Designing a minibinder for a DUF5318 domain-containing protein

The target was a DUF5318 domain-containing protein from Actinomycetota: MDYRPVAAEGGVASAAGVIDYRLARRAVLREFRRGRLSTTDICDAHPELHRAAVSCSRPTEDLCPVCEQADVVNVIYAFGPGLPRSGRCVTTPQELASLHERATHKGQYTCYVVEVCTECRWNHLTRVFPLGLQRAGA

The starting binder was: NKKLKKIIIFGNGGIFIENLSPIEGYDKKEIEEEIEEIKAELKIAKNKEIRKELKEDLKILEKKLKQ

Folding the sequences together gives this model.
């Protein structure tokens, strides 16, 4: 029972098992622009997420949609057999490939991609995807 | 009242993300407003990948509106 994360609401599932959160993200930002949400509501990255964004992240070219002072970064968490219950922050394509290879023997991993602004602490889930299905869906 | 929900990404003593999910609580009128915003963005968007994403998002919302 130990490490099956609950799927986040607001995502759109695809045939490849990827869940996309573009529409959920758009709605949050719309409510922010309309004044129904404030920076207190949405610039609330958990301290551990912020630390991961600083030290264990992938850069992007996308400006933060809230503060517009820095580009957001992507933090990727993997969950699954043999990983900590809190998940593992993965940074490189090599790390993802290693987990994918393990999935052929240990079962499937689930990866969460979170965009984070290290400047203002905006954060939002962008994608959830399985590791292992990529080989099965060839 | 408020149509906002938190998105919690697994927090069994570890790291989680709490995101609001207003779209899960949108009524028909709010979905229509979102569609109009995306259509307006599509009129000015030039990047092929952005246009593809906007078109995909429109299809999803239009299907949801019919439900």
């Amino acid at each position: 029972m130990d490490y099956r994360p609950v799927a986040a609401e607001g995502g759109v599932a695809s045939a490849a098992g990827v869940i996309d959160y573009r529409l959920a993200r758009r709605a949050v930002l719309r409510e922010f622009r309309r004044g129904r949400l404030s920076t207190t509501d949405i610039c609330d990255a958990h301290p551990e997420l912020h630390r991961a964004a600083v030290s264990c992240s992938r850069p992007t070219e996308d400006l933060c949609p809230v503060c517009e002072q820095a580009d957001v970064v992507n933090v990727i968490y993997a969950f699954g057999p043999g990983l900590p219950r809190s998940g593992r922050c993965v940074t490189t394509p090599q790390e993802l490939a290693s987990l994918h290879e393990r999935a052929t023997h240990k079962g499937q991993y689930t990866c969460y991609v979170v965009e984070v602004c290290t400047e203002c602490r905006w954060n939002h889930l962008t994608r959830v995807f399985p590791l292992g299905l990529q080989r099965a869906g060839a | 009242n408020k149509k906002l929900k938190k998105i919690i990404i697994f927090g069994n003593g570890g790291i989680f993300i709490e995101n609001l999910s207003p779209i899960e609580g949108y009524d028909k009128k709010e979905i229509e407003e979102e569609i109009e915003e995306i259509k307006a963005e599509l009129k000015i968007a030039k990047n092929k990948e952005i246009r593809k994403e906007l078109k995909e998002d429109l299809k999803i919302l239009e299907k949801k509106l019919k439900q």

All structures and binding outcomes here were computed rather than measured.

The first candidate made the replacements I9F, F10D, I15G and E53D in the starting binder, which served as the reference until bettered. Predicted target engagement fell sharply. Binder loop residues I9 and I15 had rested against the target's Y112 and Y77, and E53, in helix 2, against its R22. The candidate could not be placed reliably, so its contacts were unknown. Removing a side chain and adding charge in a hydrophobic loop may have spoiled its fit to the tyrosines.

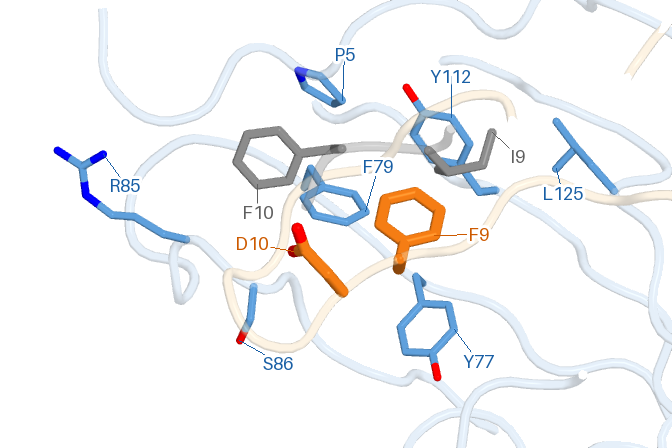
I9F and F10D, overlaid on the reference pose near target Y77, F79 and Y112, with old side chains gray, new ones orange and target residues blue. In every panel, a dashed line is a polar contact in that particular model; the description keeps to bonds found in a majority of the models.

For N19V, L20N, E24K and E37Y, the prediction was much weaker binding than the reference. In binder strand 2, N19 had hydrogen-bonded to the target's L125 backbone and L20 had touched its L37. Both contacts disappeared as the binder shifted. So did the hydrogen bond from loop residue E24 to the target's G10 backbone, and the salt bridges from E37, in helix 1, to target R30 and R33. Any of these losses could have mattered.

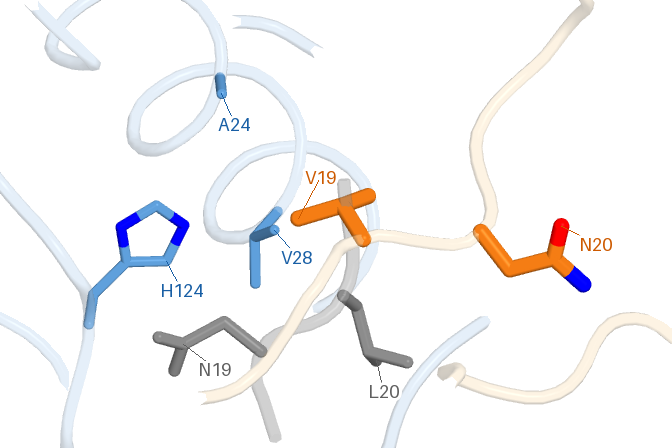
N19V and L20N near target A24, V28 and H124, with the reference overlaid on the new pose.

After E37F alone, the binder was predicted to hold the target more loosely than the reference did. The phenylalanine lay against target R30 but could not replace the glutamate's salt bridges to R30 and R33, and binder E33 also lost its bridge to R30. These arginines apparently preferred a negative charge here to an aromatic ring.

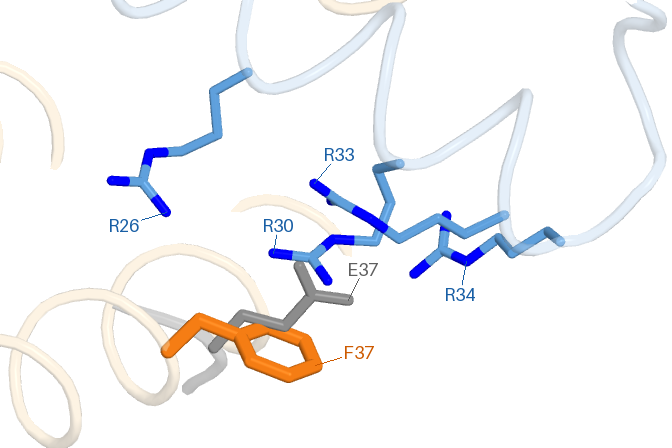
E37F beside target R26, R30, R33 and R34.

Combining I9F, F10P, I15G and E62K was expected to weaken the complex greatly. Again, no reliable placement emerged. Binder E62, in helix 2, had made no lasting target contact. Suspicion therefore fell on the loop, especially I9F and I15G, which the first candidate shared, although neither was tried alone.

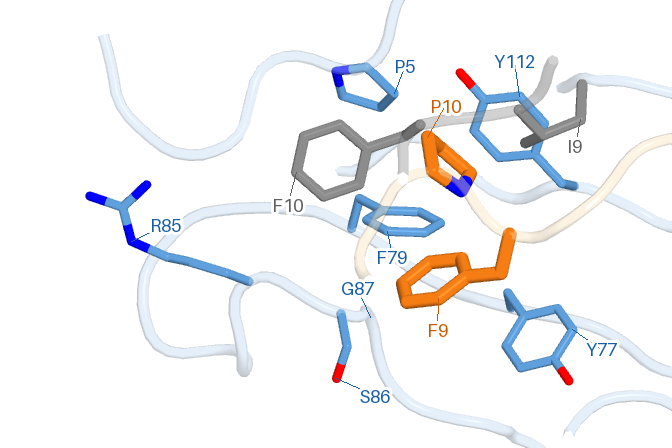
I9F and F10P, overlaid on the reference pose near target Y77, F79 and Y112.

The predicted effect of K5N, E18I, Y26F and E53Y was reduced target engagement. Binder loop position 5 lost its salt bridge to target E9, and strand position 18 lost only faint contacts. Loop residue F26 still met target A27 but lacked the hydroxyl to hydrogen-bond with E31. Although Y53 stayed against target R22, binder E33 and E37 lost their bridges to R30. The missing polar contacts offered a plausible explanation.

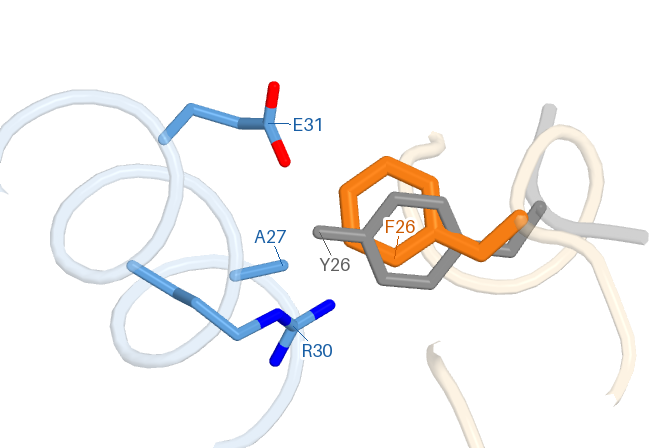
Y26F beside target A27, R30 and E31.

For F16P, E18M, L20Y and I23L, computed binding improved, and this candidate became the reference. The contacts did not explain the gain. Binder loop position 16 let go of target H46, while in strand 2, M18 found no steady partner and position 20 exchanged target L37 for a glancing touch on E9. The binder's new loop residue L23 kept contact with the target's L23 but not its A27. Proline may have stiffened its loop, but no single replacement could be credited.

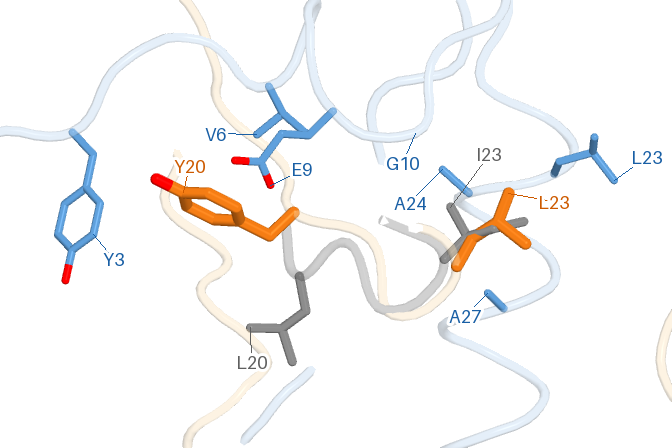
I23L and L20Y near target E9, L23 and A27.

After I38W in helix 1, the modelled binder held on far more loosely than the new reference. Isoleucine had leaned on target R26, and tryptophan also reached L23 and R30. However, binder E33 lost its salt bridges to target R30 and R34, Y26 left target A27, and binder E34 came close to the like-charged target E31. The bulky ring seemed to gain contact at its neighbors' expense.

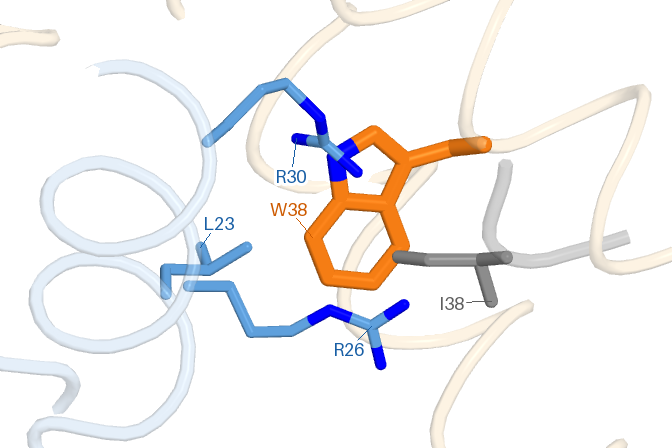
I38W beside target L23, R26 and R30.

The loop replacement I17V was expected to leave the complex about as stable as before, and it was not kept. Valine, one carbon smaller, still rested on target V114, suggesting that either branched hydrophobic side chain sufficed.

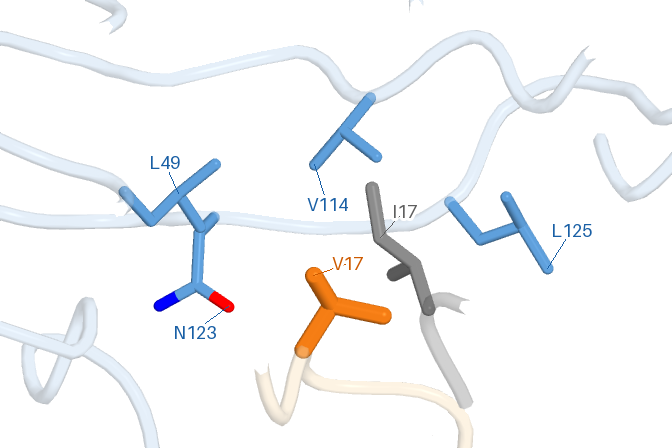
I17V near target L49, V114 and L125, with the reference overlaid on the new pose.

The effect of I60L, in helix 2, was a drop in predicted engagement. Both isomers contacted target V12 and L23. Elsewhere, binder E24 left target E9, while binder L4 and M18 gained contacts with target D41 and I42. These changes gave no clear explanation, though isoleucine's branching may have fitted better.

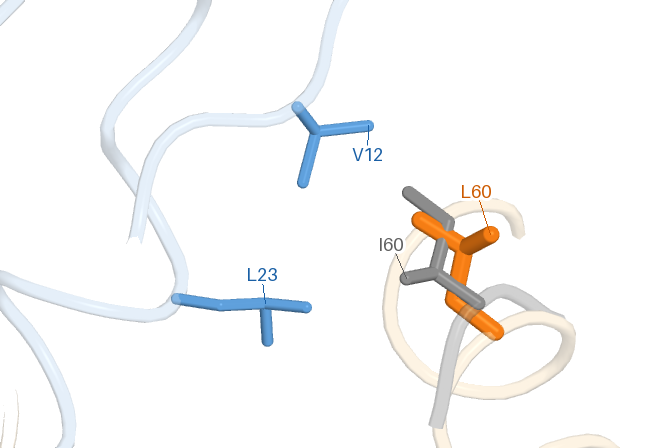
I60L beside target V12 and L23.

For E34M, in helix 1, the prediction was stronger binding, and the candidate became the reference. In the preceding reference, E34 had lain against target R26 and R30 without a salt bridge. Methionine kept both contacts, and its flexible, uncharged chain probably suited the arginines' hydrocarbon stems better. The binder also shifted, with Y26 gaining a hydrogen bond to target R30 and E37 giving up its bridge to R33.

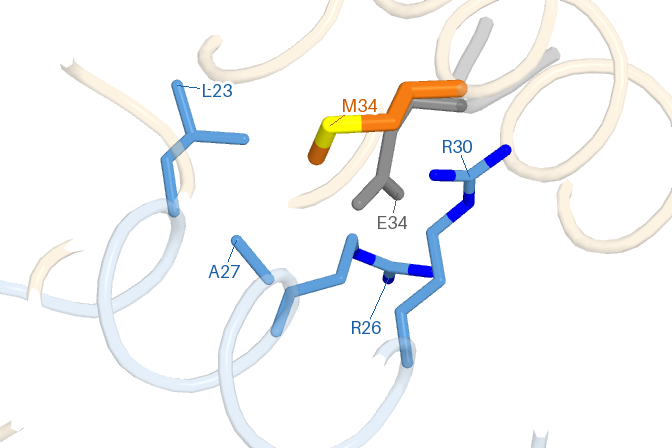
E34M beside target L23, R26, A27 and R30.

After K3W, K6R, E30Y and L61W, the predicted hold was far looser than the reference's. The new aromatic residues all found target contacts, around A27 or E31, but the binder moved and its P22 lost target A27, V28 and E31. Position 6, in strand 1, lost its bonds to target D41 and D44, and position 30, in helix 1, its salt bridge to R36. The large rings may have crowded out the proline's loop.

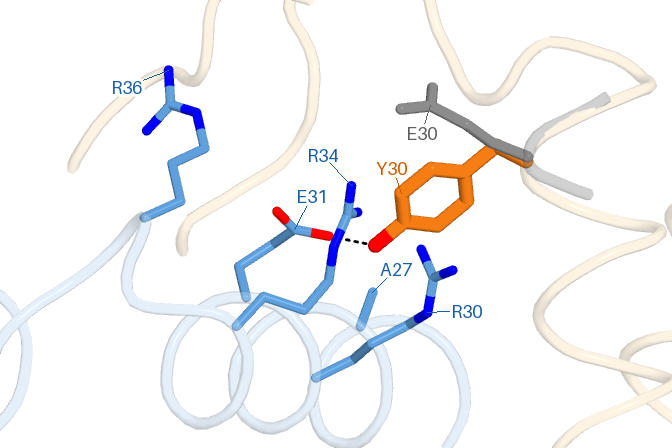
E30Y beside target R30, E31 and R36.

Together, G14V, I15L, Y20S and D57L were expected to weaken the complex. In the current reference, binder Y20 lay against target L37 and hydrogen-bonded to D41, whereas serine merely grazed E9. In helix 2, L57 stayed beside target R22 but could not form aspartate's salt bridge. In the loop, V14 made little contact and L15 reached target Y77, F79 and Y112, apparently too little compensation as the binder shifted.

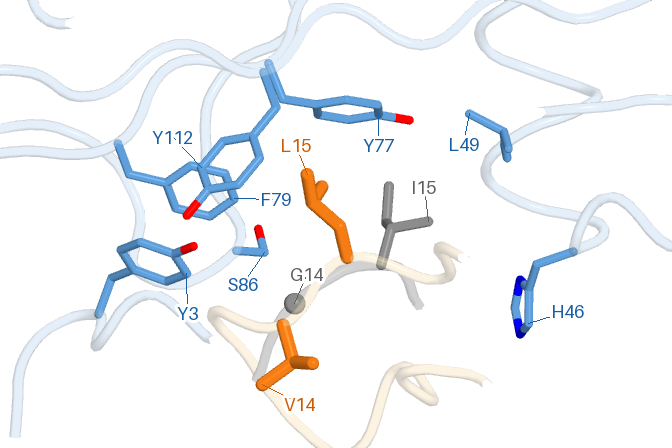
I15L and G14V near target Y3, Y77, F79 and Y112.

With L4F, K6R, Y20A and I38M, predicted engagement was comparable to the reference, which stayed in place. Binder A20 lost the tyrosine's contacts, and F4 remained marginal. This time R6 kept the salt bridge to target D44 and hydrogen-bonded to N123, while M38 touched target L23 as well as R26. Gains may have balanced losses, so Y20 did not appear indispensable.

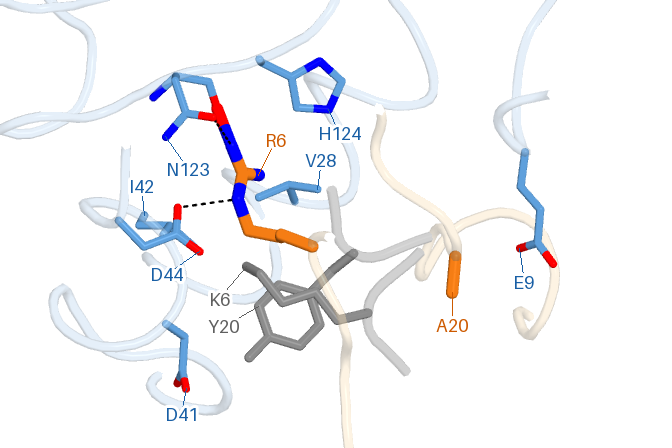
K6R and Y20A near target E9, D41, D44 and N123.

For N12G, E53I, E56K and D57L, computed binding was much weaker. Binder E53, E56 and D57 had gathered around target R22, with E56 and D57 forming salt bridges. None of their replacements contacted it, and the binder adopted a different pose, with loop residue G12 bonding to target D44. Stripping the acids from helix 2 and adding a lysine probably removed an electrostatic anchor.

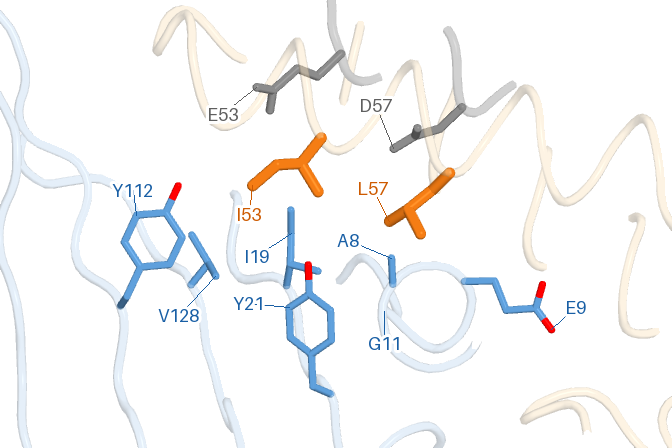
D57L and E53I near target E9, G11 and I19, with the reference overlaid on the new pose.

After I7Y, in strand 1, the binder was predicted to hold on about as tightly as the reference, and the replacement was not kept. Isoleucine had only brushed target E9, while tyrosine settled against V6. The added contact seemed to bring little net benefit.

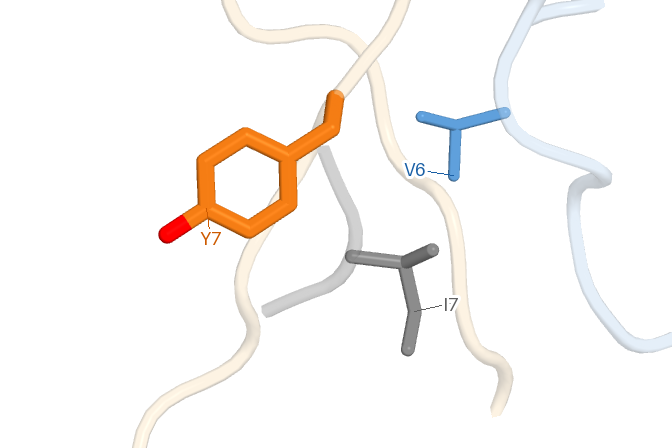
I7Y beside target V6, with the reference overlaid on the new pose.

The loop replacement P22V was expected to leave the strength of the complex essentially unchanged, and it was not carried forward. Valine covered target A27, V28 and E31 just as proline had, suggesting that compact nonpolar bulk mattered more than the ring itself.

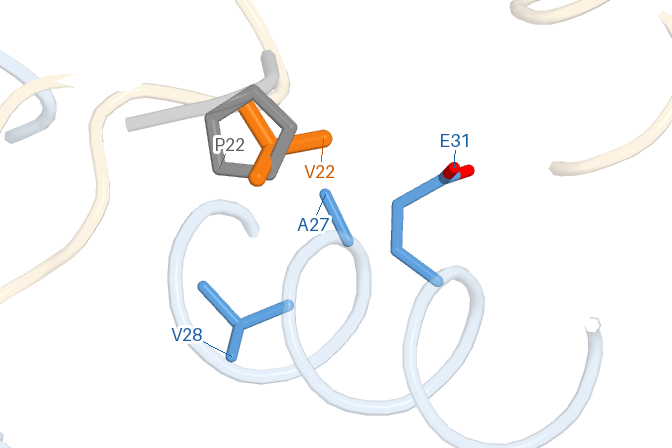
P22V beside target A27, V28 and E31.

The best design overall carried F16P, E18M, L20Y, I23L and E34M. It had a confidently modelled interface and was predicted to bind far better than the starting binder.

Its sequence was: NKKLKKIIIFGNGGIPIMNYSPLEGYDKKEIEEMIEEIKAELKIAKNKEIRKELKEDLKILEKKLKQ

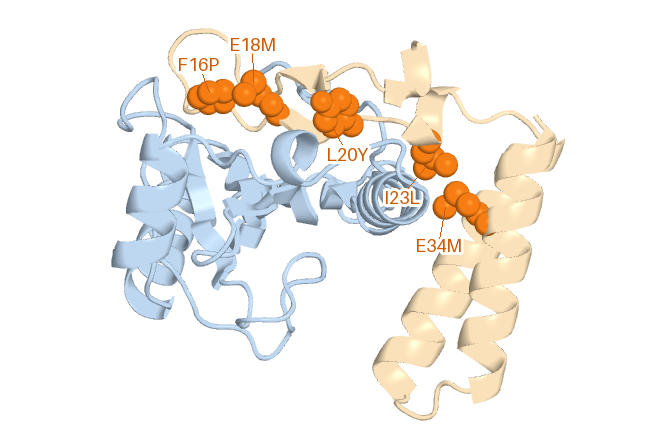
The whole final complex, with the target pale blue, the binder pale orange and side chains that differ from the start as orange spheres.

The predictions favored a binder that met the target's arginines with acids: E56 and D57 for R22, E41 for R26, E33 and E37 for R30, and E30 for R36. Of these, only E37 was tested alone. At binder position 34, where the acid had ceased to form a salt bridge, methionine did better. The best design also kept polar links from K6 to target D41 and D44, from N19 to the target's L125 backbone, and from Y26 to target R30 and E31.

Elsewhere, the predictions favored hydrophobic side chains at binder positions 9, 10 and 15, facing the target's Y77, F79, Y112 and L125. They accepted isoleucine or valine at 17 and proline or valine at 22, and preferred isoleucine to leucine at 60. They disfavored tryptophan at 38, along with combinations that put glycine at 15 and aspartate or proline at 10, removed the acids facing target R22, or crowded large rings around target A27 and E31.